Designing an antibody against a Sel1 repeat protein

The target is a Sel1 repeat family protein from Bacteroidales, and the sequence used here may be just one domain of it. The site is a helical surface where valines, a leucine and aromatic side chains lie among glutamates and arginines. The binder is an antibody Fv, made of a heavy and a light variable domain. All structures here are computer models of the complex, and all binding outcomes are predictions from them, not measurements.

The target sequence: MTTSDKFHTSPAEEEKRHDGTEENACRLSDYYWERIDPENPSADPELAALLFKWTSAAARCHPDEYTYRLGTLYTCGVGCTKDTDKAVDLFVEAYGNGDWRGAQAVAAMLVDFLDSNPDLPAGERDRVEAEIERWALWAEEMRRQDPL

The starting design: VH: DVQLQESGPSLVKPSQTLSLTCSVTGDSIDNRMWSWIRKFPGNRLEYMGYVSFDGKTEYNPSLKSRISITRDTSKNQYYLDLNSVTTEDTATYYCANFQLDYWGQGTLVTVSA VL: DIVLTQSPATLSVTPGNSVSLSCRASQSGSLFAHWYQQKSHESPRLLIKATKNLQSGIPSRFSGSGSGTDFTLSINSVETEDFGMYFCQQADGYTLTFGGGTKLEIK

Co-folded model of the target and the binder:
Amino acid sequence: MTTSDKFHTSPAEEEKRHDGTEENACRLSDYYWERIDPENPSADPELAALLFKWTSAAARCHPDEYTYRLGTLYTCGVGCTKDTDKAVDLFVEAYGNGDWRGAQAVAAMLVDFLDSNPDLPAGERDRVEAEIERWALWAEEMRRQDPL
Amino acid sequence: DVQLQESGPSLVKPSQTLSLTCSVTGDSIDNRMWSWIRKFPGNRLEYMGYVSFDGKTEYNPSLKSRISITRDTSKNQYYLDLNSVTTEDTATYYCANFQLDYWGQGTLVTVSA
Amino acid sequence: DIVLTQSPATLSVTPGNSVSLSCRASQSGSLFAHWYQQKSHESPRLLIKATKNLQSGIPSRFSGSGSGTDFTLSINSVETEDFGMYFCQQADGYTLTFGGGTKLEIK
């Protein structure tokens, strides 16, 4: 299978044929996800906007599979304004849907919160550290139950 | 499906050690972390502690000098030992996984002279 | 140490009406609360994980909300099977703490 065979039904053609149906939204989200530069996602603003658009649609239709991806887009501001509060909500939702990566992401975002708040009172800092560890343990327990 | 079942004595005398067993079916105990919780008369729940994948433990600080949680992977069981009990340790004891989505049925332990 | 204060201690409701159960933490820093139901002669059952996440098999009339130190469990159109005890729970250091509970009973 060549690269040209894959592009015979390009994303632009898919968007023309279908206006956000369940199956097309997932395929378009996957297509743009595979092409975004993770080190510089803003280098192609049109691609970033399309990735966000179709990931948002995919998460509405298949929340158990696309909620985590949408959270990462909000974390980095890919095709949207960066919104860490929204990202946390989506990662918690992904965790609740059984996606262990959601729990791992919550732990990571709490680490970033601590790093950004060096003046946090010692008692509050200790509670956040315990929360980080708990989310990490939850992620690890779920991951161990994943047969992959 | 994971199932948990507590077993042990229903009556223990003050100053003795309370020993309970949780038998686990439907999964290997090496695959999860496991907890003990108790419910006092008056409906107050207290988390007692857990044992992790590698056998390490974390205990409620109020119990740390008296509690031991251990496991036997060959029997697929884990255990609670609570030393030097008093009548204030009378409670229903539950075993559960770490995430608290699987619980045993609970066992009432009365501490009385 | 975190103390979770649940209110009211007892809530009487006519089936079909909606209710909200409150859980207040004594300290900020725990970002999420979990909710459990316990009916007479049963073990606790996890209803809601991480403030908002309804567990599999739990009816959609249950929902959770809150942030900071204030968390709420809501039940739309209470059914007779919903009566019993409700507990909130948060992380407390490397262990967990539970609220004192709210008894939901028929009015």

Residues are numbered sequentially along each chain, without an antibody numbering scheme. Binder residues are labeled heavy or light, and all others belong to the target. At the start, the heavy chain covers the stretch from Leu137 to Gln145, while the light chain reaches Val92, Tyr95 and the stretch from Arg127 to Trp138. Each step alters the working design, meaning the best one so far, and is judged against it.

The first step, heavy Tyr50→Ala in CDR-H2, is predicted to be neutral for binding. The tyrosine only grazes Leu137, and alanine makes no lasting contact. Elsewhere, heavy Glu58 gains a salt bridge to Arg134 and light Tyr94 a hydrogen bond to Glu133, with no net benefit. The tyrosine stays.

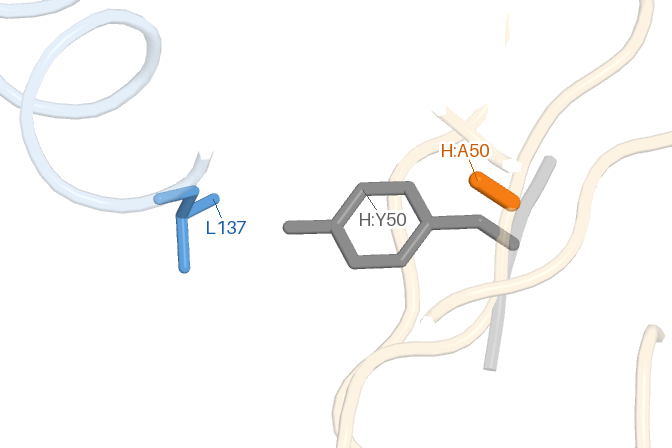
Heavy Tyr50→Ala beside Leu137, with the old side chain in gray, the new one in orange and target residues in blue. Only one of the repeated predictions is pictured each time, with dashes for its possible hydrogen bonds; the text counts only contacts that most of the models share.

With heavy Phe53→Arg, also in CDR-H2, the modeled interaction suffers badly. The phenylalanine lies against Glu140, Glu141 and Arg144, whose side chains offer carbon stems as well as charged tips. Arginine might seem a good partner for the glutamates, but the variant cannot be placed reliably on the target. Losing the flat ring and bringing a positive charge near Arg144 are both possible causes. The substitution is dropped.

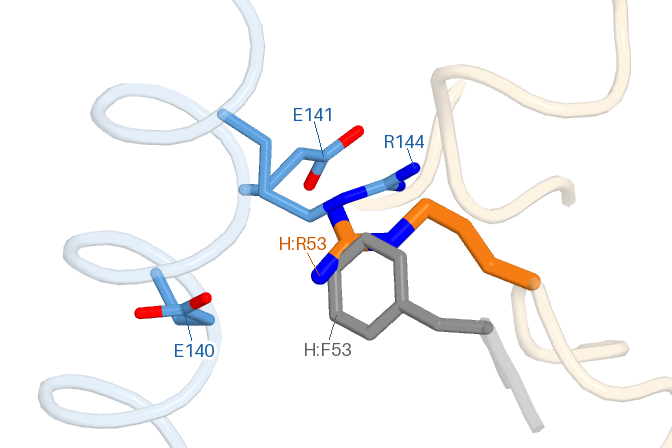
Heavy Phe53→Arg with the target's Glu140, Glu141 and Arg144.

In predicted binding, heavy Met33→Arg in CDR-H1 is a large setback. Methionine rests on Leu137 and makes a backbone hydrogen bond to Glu141. Arginine still touches Leu137 and forms a salt bridge with Glu140, but the binder shifts, the Glu141 bond goes, and heavy Arg32 loses its hydrogen bond to Gln145. One new charge pair apparently cannot pay for the disturbed fit, so methionine remains.

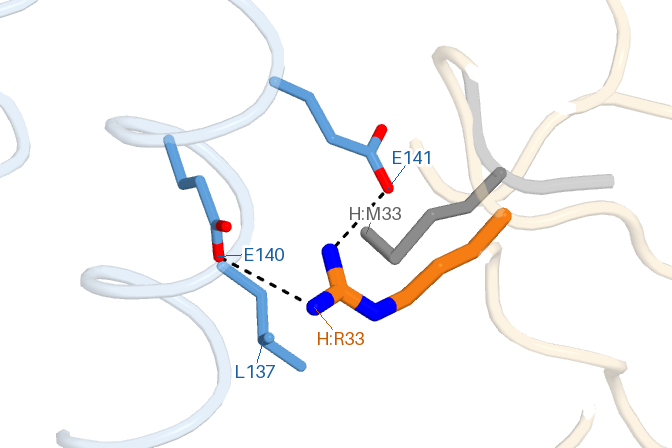
Heavy Met33→Arg with Leu137, Glu140 and Glu141.

Carrying light Gln27→Trp and Gly29→Tyr in CDR-L1 plus light Lys52→Tyr in CDR-L2, the binder is expected to bind like the working design. Tryptophan trades a hydrogen bond to Arg127 for packing against Arg127 and Glu131. Neither tyrosine finds a stable partner, and the lysine's salt bridge to Asp89 disappears. Other contacts form, including a salt bridge from light Asp92 to Arg127, so gains and losses may cancel. None of the three is kept.

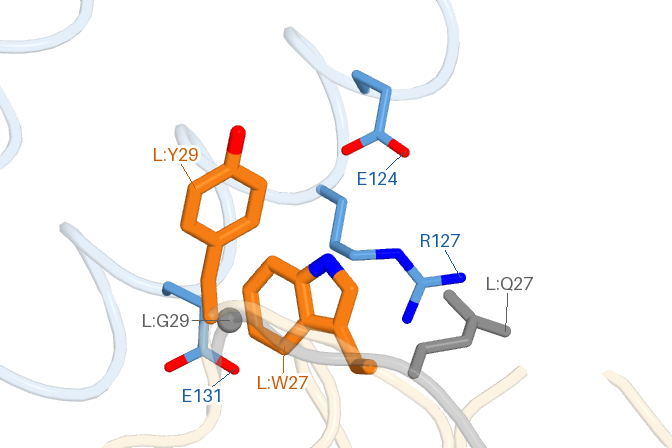
Light Gln27→Trp and Gly29→Tyr near Glu124, Arg127 and Glu131, with the old binder overlaid on the new pose.

Light Asn53→Val in CDR-L2 favors binding in the model. Asparagine sits against Val92 and Gly96, whereas valine meets Val92 and Glu93. A small nonpolar side chain probably suits this spot because it can be buried without stranding a polar group. Light Leu31 also picks up Val128, and light Tyr94 hydrogen bonds to Glu133. The valine joins the working design.

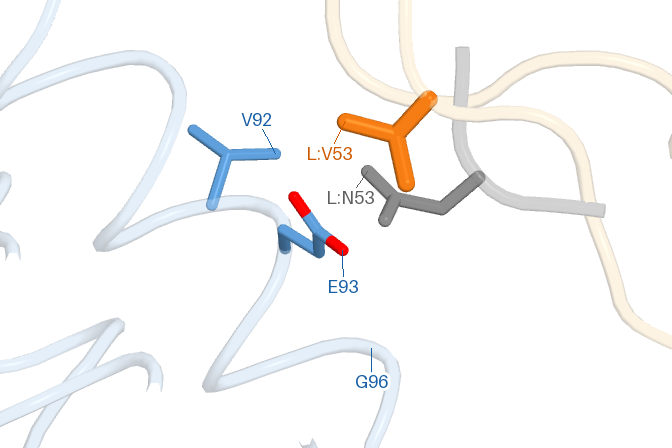
Light Asn53→Val with Val92, Glu93 and Gly96.

The heavy Phe53→Val substitution is predicted to hurt binding. Valine keeps the contact with Arg144 but no longer reaches Glu140 or Glu141. Together with the arginine result, this suggests that the position needs a broad surface spanning all three, and that being nonpolar is not enough. Phenylalanine stays.

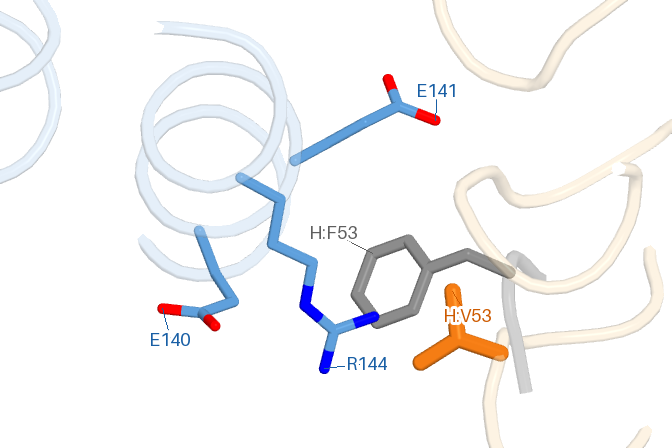
Heavy Phe53→Val with Glu140, Glu141 and Arg144.

With heavy Asn31→Lys in CDR-H1 and light Gly29→His and Ser30→Trp in CDR-L1, the computed interaction weakens. All three original residues only brush the target. Lysine does little more than skim Glu141 and histidine holds no contact, though tryptophan reaches Phe113. Meanwhile light Ser28 loses its hydrogen bonds to Glu124 and Arg127, and light Leu31 leaves Leu110, despite some new packing elsewhere. The added bulk may unsettle the light loop, but no single substitution can be blamed. The set is discarded.

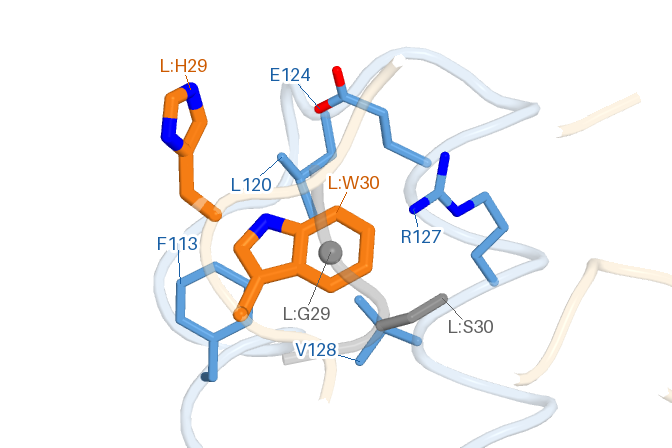
Light Ser30→Trp and Gly29→His near Phe113, Leu120, Glu124, Arg127 and Val128, with the old binder overlaid on the new pose.

For modeled binding, light Ser30→Glu is a move backward from the working design. Serine lightly touches Arg127 and Glu131, and glutamate puts a negative charge close to the latter, where repulsion is likely. Packing increases elsewhere, but hydrogen bonds from light Ser28 to Glu124 and from heavy Gln99 to Tyr95 are lost. Serine is retained.

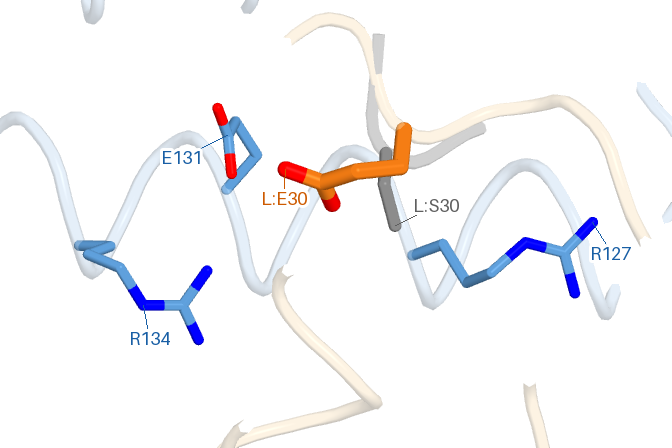
Light Ser30→Glu with Arg127, Glu131 and Arg134.

With light Phe32→Met in CDR-L1, the binder is predicted to bind better than the working design. The ring contacts Val88, Val106, Glu131 and Trp135, while methionine settles among Val92, Tyr95, Trp135 and Trp138. Its flexible, sulfur-bearing chain plausibly fits this aromatic cluster better than a rigid ring does. Light Leu31 gains Val88, Val92 and Trp135, although light Ile2 and Gln27 let go of Arg127. The methionine is carried forward.

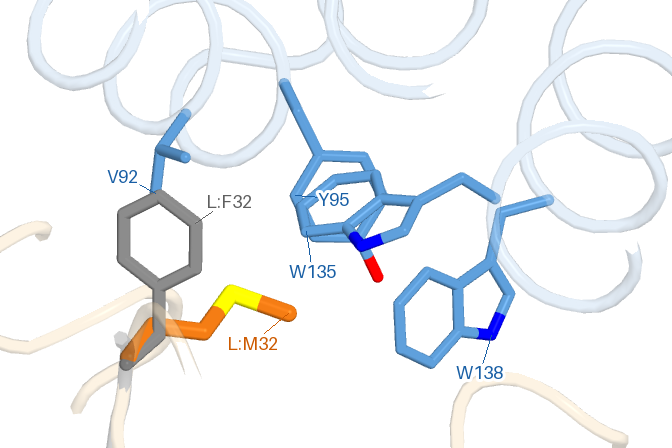
Light Phe32→Met among Val92, Tyr95, Trp135 and Trp138, with the old binder overlaid on the new pose.

Combining heavy Phe53→Leu with light Lys52→Gly and Val53→Leu strongly disfavors binding in the model. Heavy Leu53 holds Glu140 and Arg144 but misses Glu141. Light Lys52 by now forms a salt bridge with Glu93, which glycine cannot replace. At light 53, the contacts move from Gly96 and Asn97 to Glu93 and Gly96, and light Ala50 loses Val92. The result fits the earlier preference for the heavy chain's ring, but the three effects cannot be separated. All are rejected.

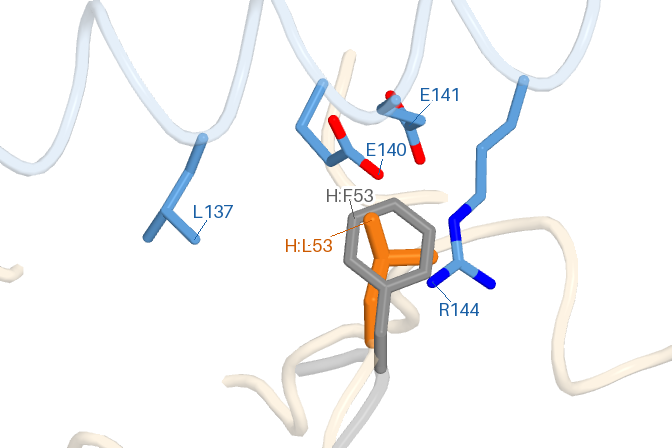
Heavy Phe53→Leu with Leu137, Glu140, Glu141 and Arg144.

The light Asp92→Trp substitution in CDR-L3 helps predicted binding. Aspartate has no persistent contact in the working design, whereas tryptophan lies against Arg127, and neighboring light Gly93 gains a backbone hydrogen bond to Glu131. An indole ring is a natural partner for arginine, offering both broad packing and attraction to the positive charge, which may explain the gain. The tryptophan is adopted.

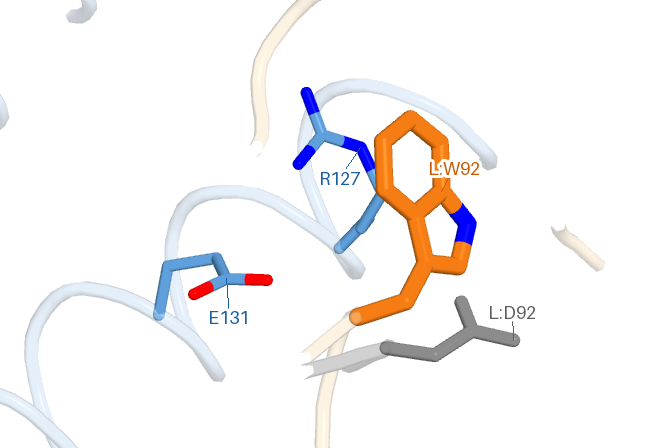
Light Asp92→Trp with Arg127 and Glu131.

The modeled interaction is essentially unaffected by heavy Arg32→Tyr in CDR-H1. Arginine touches Glu141 and hydrogen bonds to Gln145, and tyrosine rests against both without that bond. Heavy Phe98 and light Ala91 gain some packing while heavy Met33 loses some. It looks like an even trade, and the working design is unchanged.

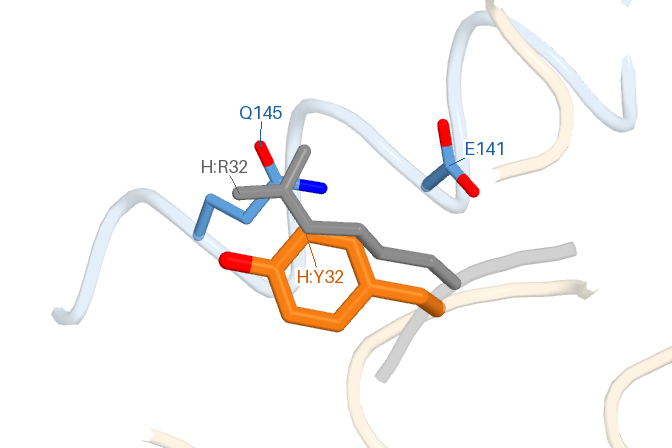
Heavy Arg32→Tyr with Glu141 and Gln145.

In predicted binding, light Tyr94→Phe in CDR-L3 is neither a gain nor a loss. Both rings contact Ala130, but removing the hydroxyl removes the hydrogen bond to Glu133. That bond seems to contribute little, perhaps because water can take its place. The tyrosine stays.

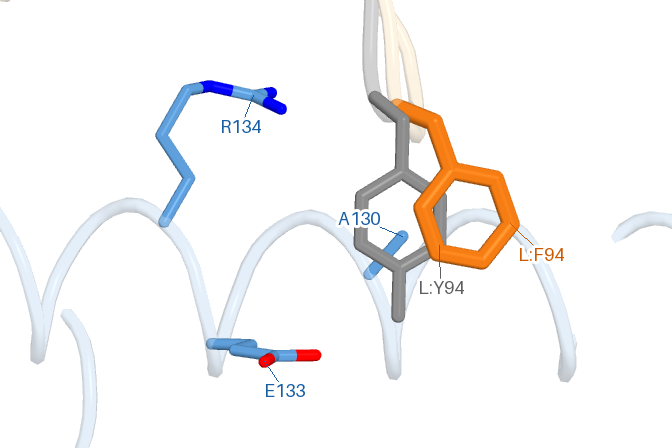
Light Tyr94→Phe with Ala130, Glu133 and Arg134.

Carrying heavy Asp27→Glu in CDR-H1, the binder is expected to bind much as before. Either acid makes only glancing contact with Gln145, so the extra length appears to offer nothing. The substitution is not kept.

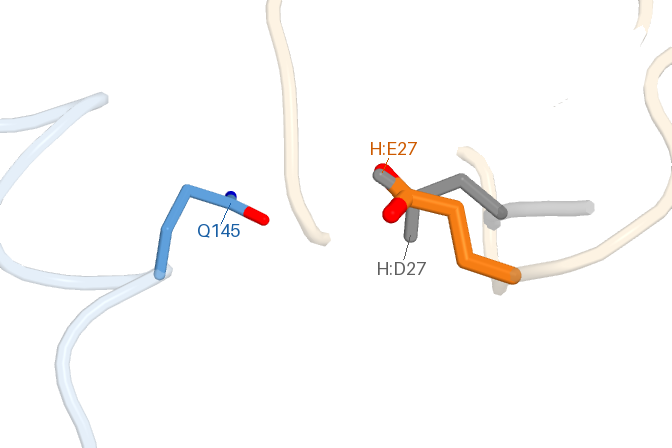
Heavy Asp27→Glu near Gln145.

Heavy Arg32→Tyr, heavy Lys56→Arg in CDR-H2 and heavy Phe98→Met in CDR-H3 together favor binding in the model. Tyrosine again lies against Glu141 and Gln145, and arginine preserves the lysine's salt bridge to Glu133. Phenylalanine at this point contacts only Trp138, while methionine extends across Arg134, Leu137 and Trp138. Nearby, heavy Asn97 gains a hydrogen bond to Glu141 and heavy Gln99 one to the backbone of Trp138. The methionine's wider reach is a tempting explanation, but only the tyrosine has been tried alone, and it was neutral, so the credit belongs to the set. All three are kept.

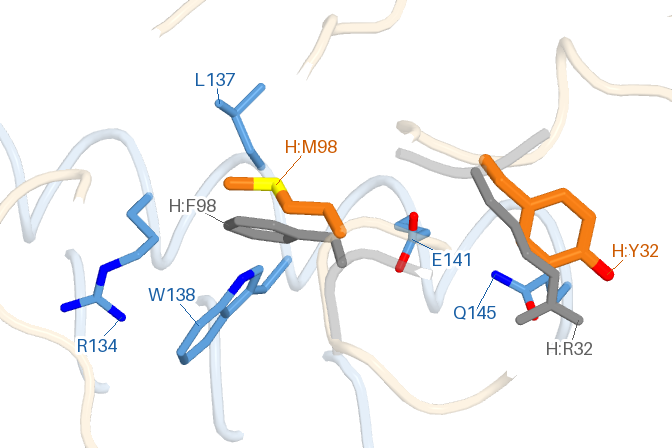
Heavy Phe98→Met and Arg32→Tyr with Arg134, Leu137, Trp138, Glu141 and Gln145.

The best design overall carries heavy Arg32→Tyr, Lys56→Arg and Phe98→Met, along with light Phe32→Met, Asn53→Val and Asp92→Trp. It is predicted to bind far better than the starting design, and its interface is modeled with confidence.

The final design: VH: DVQLQESGPSLVKPSQTLSLTCSVTGDSIDNYMWSWIRKFPGNRLEYMGYVSFDGRTEYNPSLKSRISITRDTSKNQYYLDLNSVTTEDTATYYCANMQLDYWGQGTLVTVSA VL: DIVLTQSPATLSVTPGNSVSLSCRASQSGSLMAHWYQQKSHESPRLLIKATKVLQSGIPSRFSGSGSGTDFTLSINSVETEDFGMYFCQQAWGYTLTFGGGTKLEIK

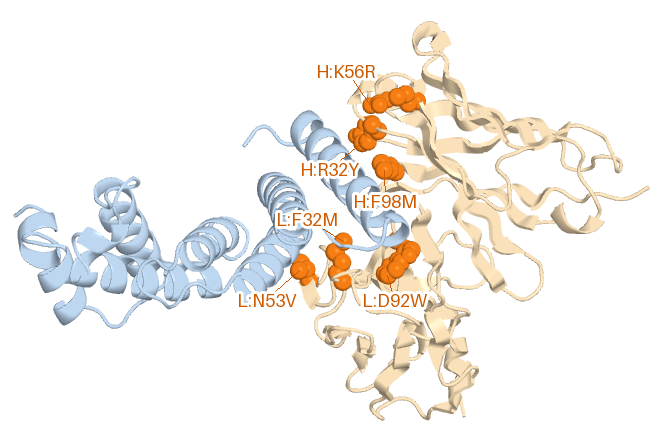
The whole final complex, with the target in pale blue, the binder in pale orange and side chains that differ from the start as orange spheres.

For this target, the predictions favor flexible nonpolar side chains over the patch formed by Val92, Tyr95, Trp135, Leu137 and Trp138. That means methionine at light 32 and heavy 33, and possibly at heavy 98, with a small valine at light 53 on the patch's edge. They favor aromatic rings against long charged side chains: phenylalanine at heavy 53 across Glu140, Glu141 and Arg144, and tryptophan at light 92 against Arg127. Polar support comes from heavy Asn97 and Gln99 at Glu141, and from positive residues at heavy 56 and light 52 facing Glu133 and Glu93, though none of these is tested alone.

The predictions argue against shrinking heavy 53, putting arginine at heavy 33 or 53 just because glutamates are near, and placing an acid at light 30 beside Glu131. Adding bulk around light 29 and 30 brings no predicted benefit in the combinations tried. On this highly charged site, the modeled gains seem to come more from close-fitting side chains than from extra charge pairs.